# Fitting a helical minibinder to a DUF4375 protein

This site on a DUF4375 domain-containing protein from Capnocytophaga posed a mixed chemical problem. Aromatic and aliphatic side chains lay among charged and polar ones, so a binder had to cover greasy surface without leaving polar groups stranded. The starting design approached it with three helices and 70 residues.

Target: MPTTEKSPEFYKHYPALFHAYFPTVSAETLRLLCKAGYTYYNAVLCLDALVDEGDTKALVEMLTLQEETIKILTSIYGYKSSFWELWQQRKAEYFKAIQTEKRLLTTPEVSFEQYSSLADDKSAFGKIAIDSLWIQSNTLTE

Starting binder: MSSDEIWSSLRKAAIEILKELNLSGEELREKIKELKKKVKKEAEKKNQEGSPLLAMFVRVAEEVAEYERR

Computed backbone of the complex, before any changes:
Amino acid sequence: MPTTEKSPEFYKHYPALFHAYFPTVSAETLRLLCKAGYTYYNAVLCLDALVDEGDTKALVEMLTLQEETIKILTSIYGYKSSFWELWQQRKAEYFKAIQTEKRLLTTPEVSFEQYSSLADDKSAFGKIAIDSLWIQSNTLTE
Amino acid sequence: MSSDEIWSSLRKAAIEILKELNLSGEELREKIKELKKKVKKEAEKKNQEGSPLLAMFVRVAEEVAEYERR
């Protein structure tokens, strides 16, 4: 089953890896997005531990990290920003993907195509990085 | 181009490159380690120029490696 890779050094600056596509996003905003992204990445790791291993201690940490993520993002996006619609959409995609993954646990053979599709559906962290940069870039050009 | 279209385009390109390379097992895992170091160094540069395709390729390569281990 697809799981979130535990590579914190790789994910610490993940939004910055896409900055070339969104050059109008300021260095300060990028720094905040990287901080929010890393906090969210760690929240997703806690969610995986809760869902996959039943580690109920991870629940409190996950909620704490998600709250911190929201605080950082709120400093960038006002409550009326279209960013929040994308944020909710990515969360819904992730929860649907977890349900699909649970069903596939009973499947004896999973093709690479099925596995890859599930991994894509579970990619809320990566998609949010691009969403956040895209909204910032388009807001500046509006 | 929407943010969804940007993500999908990068992912499709990364999958095509990975298929062409035909890496598996230890070769794939070593390549992932090498590329993660490169991505980290690029993210730490002053100009902070990233490589979106490289970033997506590492992610897709990790998916393949995880699939192989199941």

All structures were computed, and every statement about binding is a prediction from the modelled interface, not a measurement.

Initially, binder helix 1 lay against target F18, Y21 and the stretch from S116 to W134. Helix 2 faced target F10 and L17, and helix 3 ran from there to target F112 and Y115. Each trial mutated the best binder so far, called the baseline.

## Trial 1: K46->S, N47->G, S51->A

With K46->S, N47->G and S51->A, the modelled interface improved, and all three entered the baseline. In the binder's loop, where neither old residue had held a contact, S46 hydrogen-bonded to target H19 and G47 skimmed the surface. On helix 3, A51 packed against target L17, which serine had only grazed. A methyl group plausibly suited that leucine, though no mutation was tested alone.

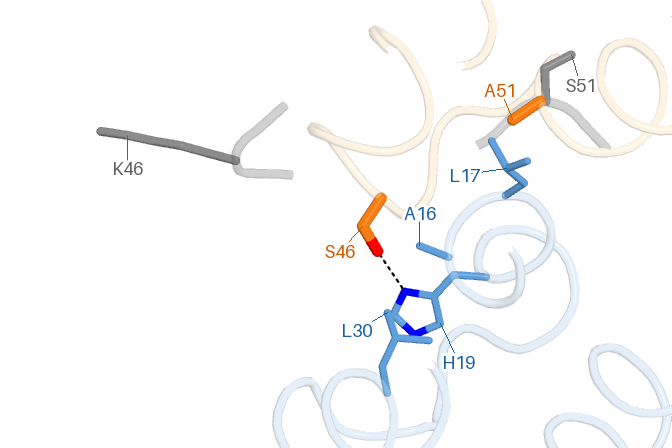
K46->S and S51->A near target A16, L17 and H19, with the old binder overlaid on the new pose (old side chains gray, new orange, target blue). Dashes in these pictures mark polar contacts in a single prediction; only those that persist from model to model count as bonds in the text.

## Trial 2: S2->W, D4->W, G47->M

The combination S2->W, D4->W and G47->M was predicted to bind far more weakly and was dropped. No reliable pose emerged. Near the binder's N-terminus, S2 had brushed target W134, and D4 had formed a salt bridge with target R90 that tryptophan could not reproduce.

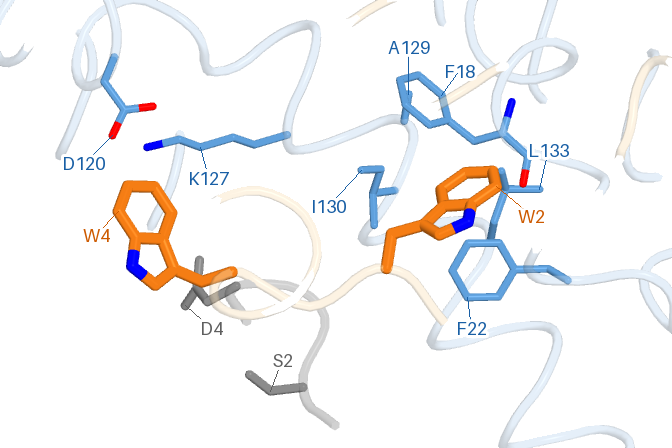
S2->W and D4->W overlaid on the earlier pose, near target F22, K127 and I130.

## Trial 3: S3->M, Y67->R

S3->M with Y67->R was predicted to destabilize the complex severely and was discarded. The binder could not be placed with confidence. Its S3 had hydrogen-bonded to target D131 beside I130 and W134, while its Y67 had lain against target F112 and Y115, so opposite ends of the interface were altered at once.

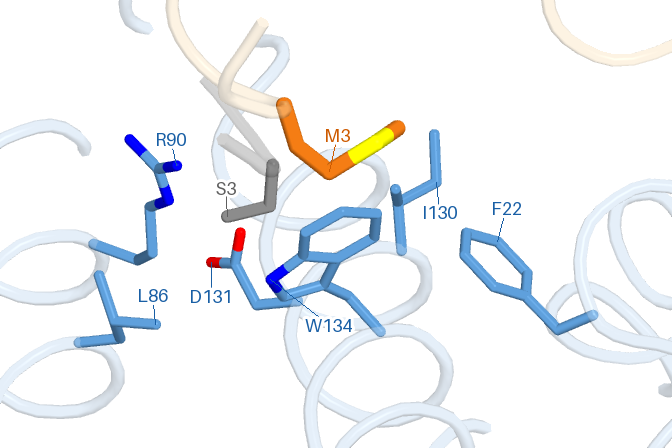
S3->M among target I130, D131 and W134.

## Trial 4: A51->T, P52->I, E66->L

After A51->T, P52->I and E66->L on helix 3, predicted binding was much weaker, and the baseline stood. Binder I52 kept proline's contacts with target F18 and Y21 and added L17, but T51 barely reached that leucine. Binder L66 lost glutamate's hydrogen bond and most of its contact with target Y115.

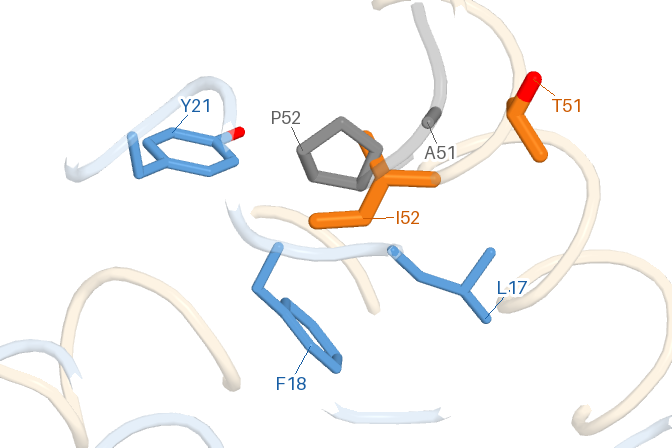
P52->I and A51->T beside target L17, F18 and Y21.

## Trial 5: R59->P, E62->H

R59->P and E62->H left predicted binding about the same and were not kept. On helix 3, P59 traded a hydrogen bond to target S123 for packing against target F10, and H62 removed a negative charge beside target E5. Hydrogen bonds to target H19 and Y115 vanished, so gains and losses may have cancelled.

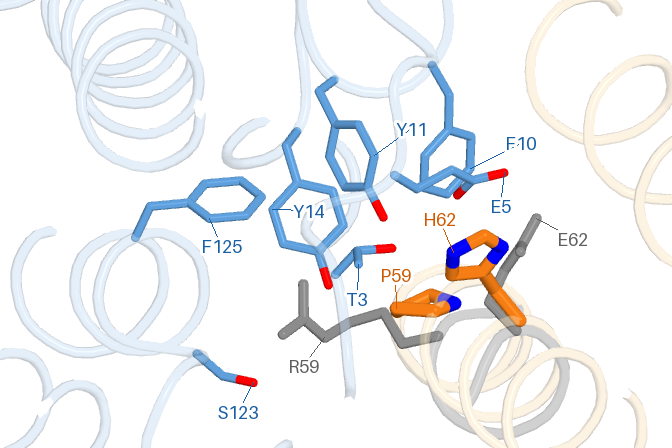
R59->P and E62->H near target E5, F10 and S123.

## Trial 6: G47->D, P52->A

The modelled interface deteriorated with G47->D and P52->A, and both were set aside. Binder D47 found no lasting partner. Binder A52 gained a backbone hydrogen bond with target L17 and kept F18 but lost Y21, suggesting that the proline ring covered this aromatic pair better.

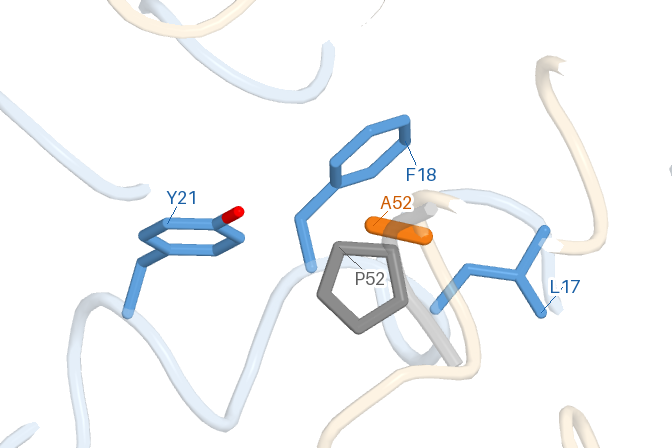
P52->A beside target L17, F18 and Y21.

## Trial 7: M1->L, Y67->F

M1->L with Y67->F made little difference to predicted binding, so the baseline stayed. Binder L1 retained the backbone hydrogen bond to target W134. Binder F67 still packed against target S111, F112 and Y115 but lost tyrosine's hydrogen bonds to the target backbone, implying that the ring mattered more than the hydroxyl.

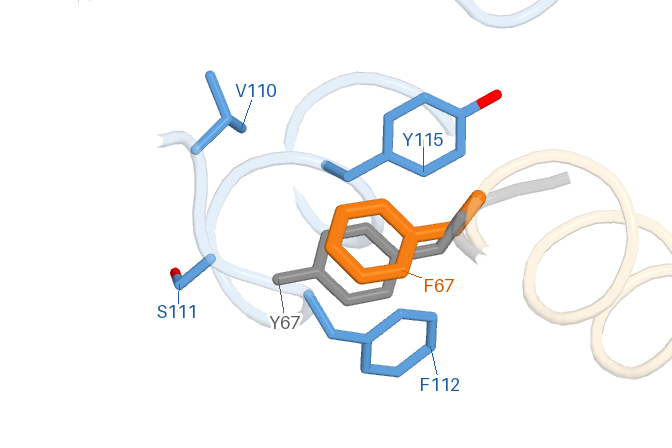
Y67->F against target V110, S111, F112 and Y115.

## Trial 8: K40->I, E66->D

K40->I and E66->D were predicted to boost binding, and this variant became the baseline. On helix 2, lysine had made no stable contact, whereas I40 packed against target E9 and F10. Binder D66 stayed against target Y115 without glutamate's hydrogen bond. The added nonpolar contact was a likely contributor, but was not isolated.

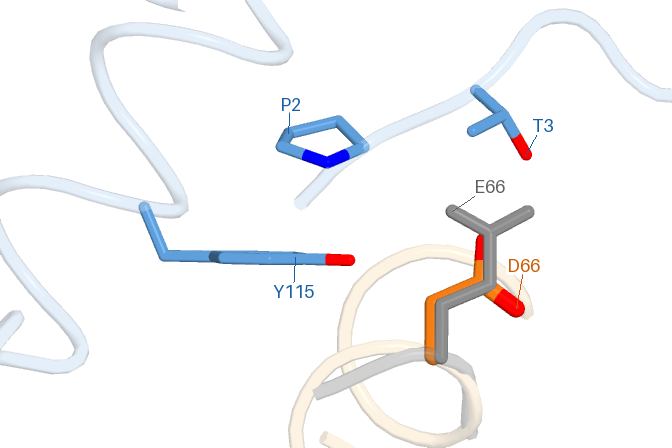
E66->D near target P2, T3 and Y115.

## Trial 9: G47->T, E62->N, Y67->W

Predicted binding was weaker for G47->T, E62->N and Y67->W, which were not retained. Binder N62 replaced repulsion from target E5 with a hydrogen bond, and W67 kept tyrosine's packing but lost its bond to the target F112 backbone. Binder T47 only grazed target A20, and neighbouring S46 let go of target H19.

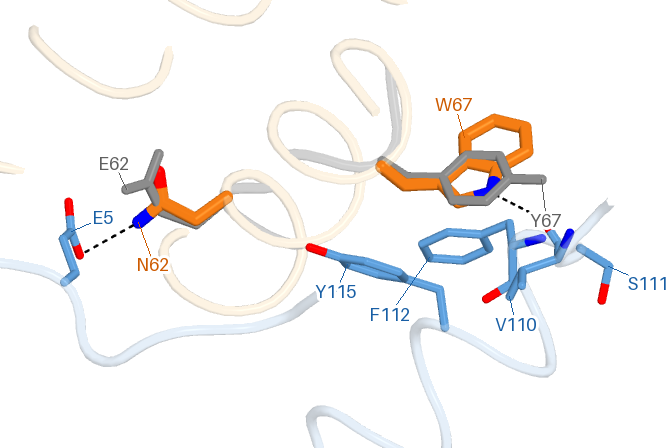
Y67->W and E62->N with target E5, V110, F112 and Y115.

## Trial 10: G47->D, A51->P, R59->Y

G47->D, A51->P and R59->Y were predicted to diminish binding sharply and were rejected. Binder Y59 packed against target Y14 and S123, where arginine had made hydrogen bonds. Binder D47 again lacked a partner, P51 scarcely met target L17, and binder A43 came away from target H13 and L17.

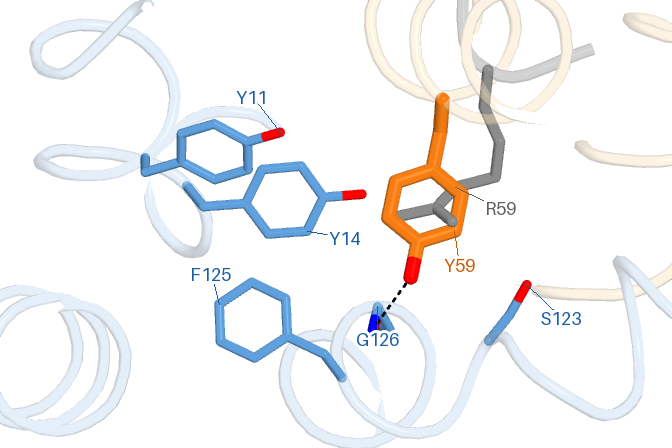
R59->Y near target Y14, S123 and G126.

## Trial 11: R11->H, K36->Y, D66->A

The variant with R11->H, K36->Y and D66->A was predicted to bind more weakly and went no further. Binder R11 on helix 1 and K36 on helix 2 had formed salt bridges with target D120 and E5, and hydrogen bonds with target S116 and S7, respectively. Their replacements offered only packing, probably a poor exchange beside carboxylates. Binder A66 also lost target Y115.

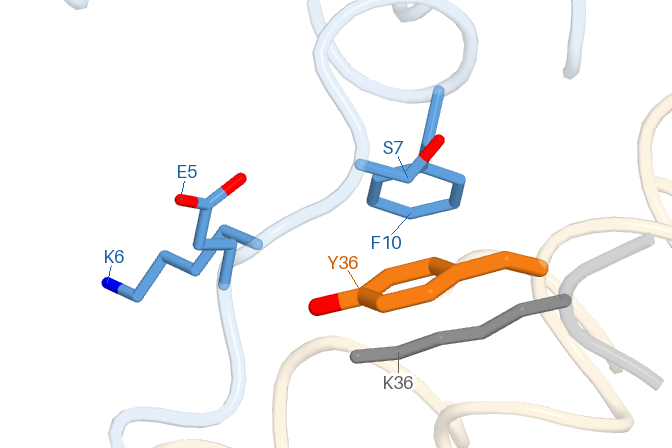
K36->Y near target E5, K6, S7 and F10.

## Trial 12: I40->M, A51->F, E62->L

With I40->M, A51->F and E62->L, the modelled interface deteriorated greatly, and the baseline held. Binder M40 preserved isoleucine's contacts, while L62 escaped the repulsion from target E5 but found no partner. Binder F51 exchanged packing on target L17 for a backbone hydrogen bond, perhaps because its ring did not fit.

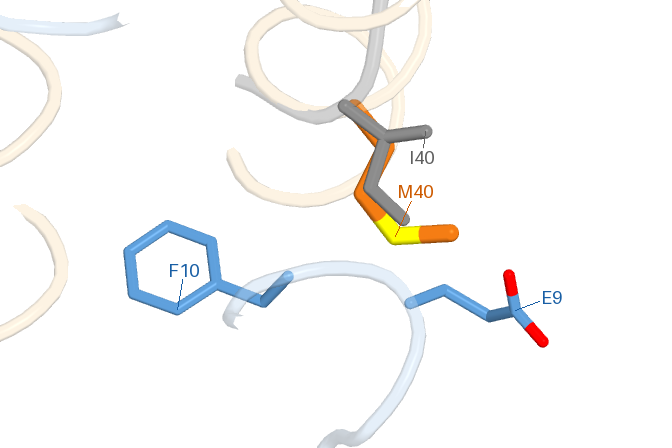
I40->M against target E9 and F10.

## Trial 13: G47->Y, A51->I

G47->Y and A51->I were predicted to destabilize the complex and were abandoned. Binder I51 still packed against target L17, and Y47 brushed target A20, but binder A43 and S46 lost their contacts. Extra bulk may have held this turn away from the target.

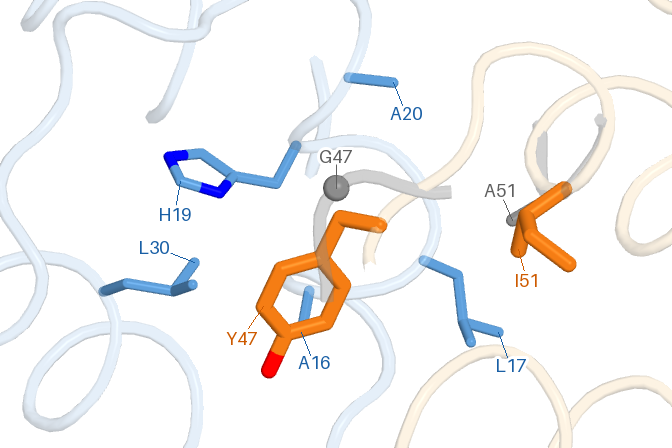
G47->Y and A51->I near target A16, L17, H19 and A20.

## Trial 14: A43->G, Q48->V

A43->G with Q48->V was predicted to bind more tightly and became the baseline. On helix 2, G43 only skimmed target H13 and L17, against which alanine had packed. In the loop, V48 lightly touched target L17 and A20, where glutamine had grazed A20 alone. These slight contacts did not explain the gain.

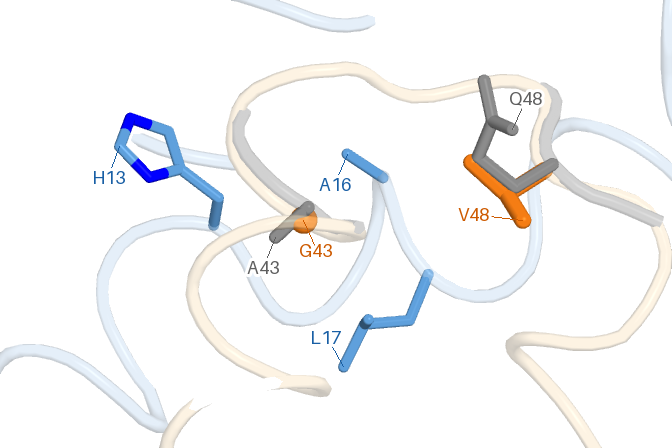
A43->G and Q48->V near target H13, A16 and L17.

## Trial 15: K36->R, E44->W

Predicted binding was far weaker after K36->R and E44->W on helix 2, and neither was kept. The binder adopted a different pose. Its R36 left lysine's partners, target E5, S7 and F10, for D120, S123 and K127. Its W44 lay against target F112 and Y115, whereas glutamate had grazed H13. Either mutation could have driven the move.

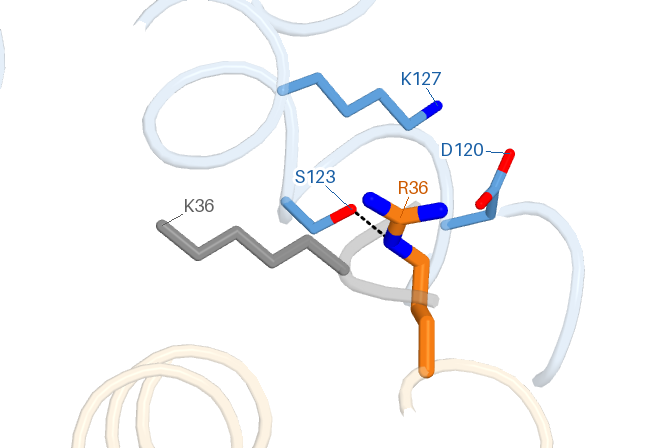
K36->R near target D120, S123 and K127, with the old binder overlaid on the new pose.

## Trial 16: L10->Q, D66->M

L10->Q and D66->M were predicted to diminish binding, leaving the baseline unchanged. On helix 1, leucine's packing against target F18 and Y21 gave way to a hydrogen bond with Y21, probably poor compensation on an aromatic surface. Binder M66 also largely lost target Y115.

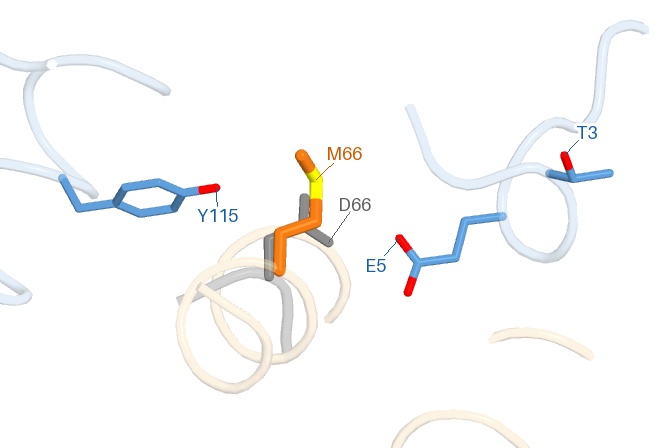
D66->M near target T3, E5 and Y115.

## Trial 17: D4->N, D66->Q

D4->N and D66->Q had no clear effect on predicted binding and were not adopted. Binder N4 replaced the salt bridge to target R90 with a hydrogen bond. Binder Q66 kept its packing on target Y115 and hydrogen-bonded to both that residue and the target T3 backbone. Neutral polar groups apparently sufficed here.

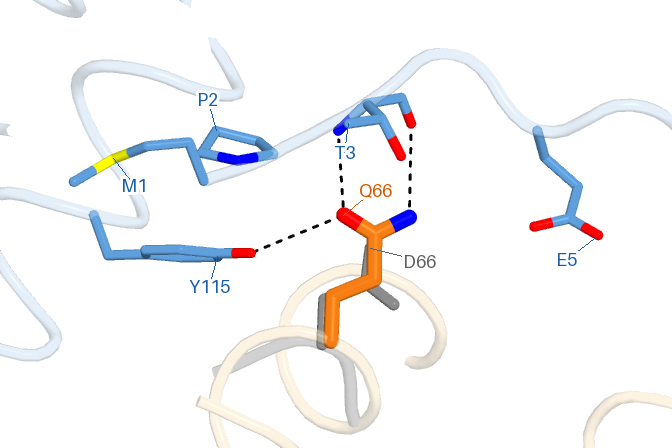
D66->Q near target T3 and Y115.

## The resulting design

The best design came from trial 14 and carried K40->I, A43->G, K46->S, N47->G, Q48->V, S51->A and E66->D. Its modelled interface was confident, and predicted binding was much stronger than at the start.

Final binder: MSSDEIWSSLRKAAIEILKELNLSGEELREKIKELKKKVIKEGEKSGVEGAPLLAMFVRVAEEVADYERR

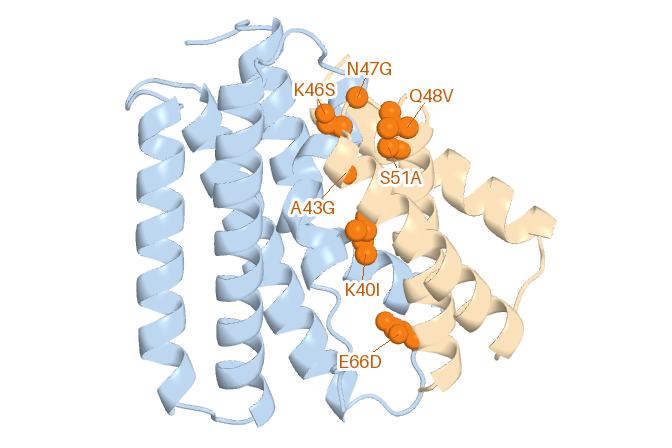
The final complex, with the target pale blue, the binder pale orange and side chains that differ from the start as orange spheres.

## What this target wants

Because mutations came in groups, these preferences are inferences. The predictions favored nonpolar cover for target F10, L17, F18 and Y21, supplied by binder L10, V39, I40, A51 and P52. They also favored tyrosine or phenylalanine at binder position 67, against target F112 and Y115. Binder I6 and W7 packed against target I130 but were never varied.

Around this packing, the predictions favored binder R11 and K36 opposite target D120 and E5, serine at position 3 against target D131, and polar side chains at positions 4 and 66, facing target R90 and Y115. Removing the like charge at binder position 62 never came with a net gain.

The clearest pattern was a preference for small residues near target L17 and A20. Every variant that enlarged binder G47 or A51 was predicted to bind more weakly, so the predictions favored keeping bulk out of that turn and avoiding swaps of salt bridges for packing alone.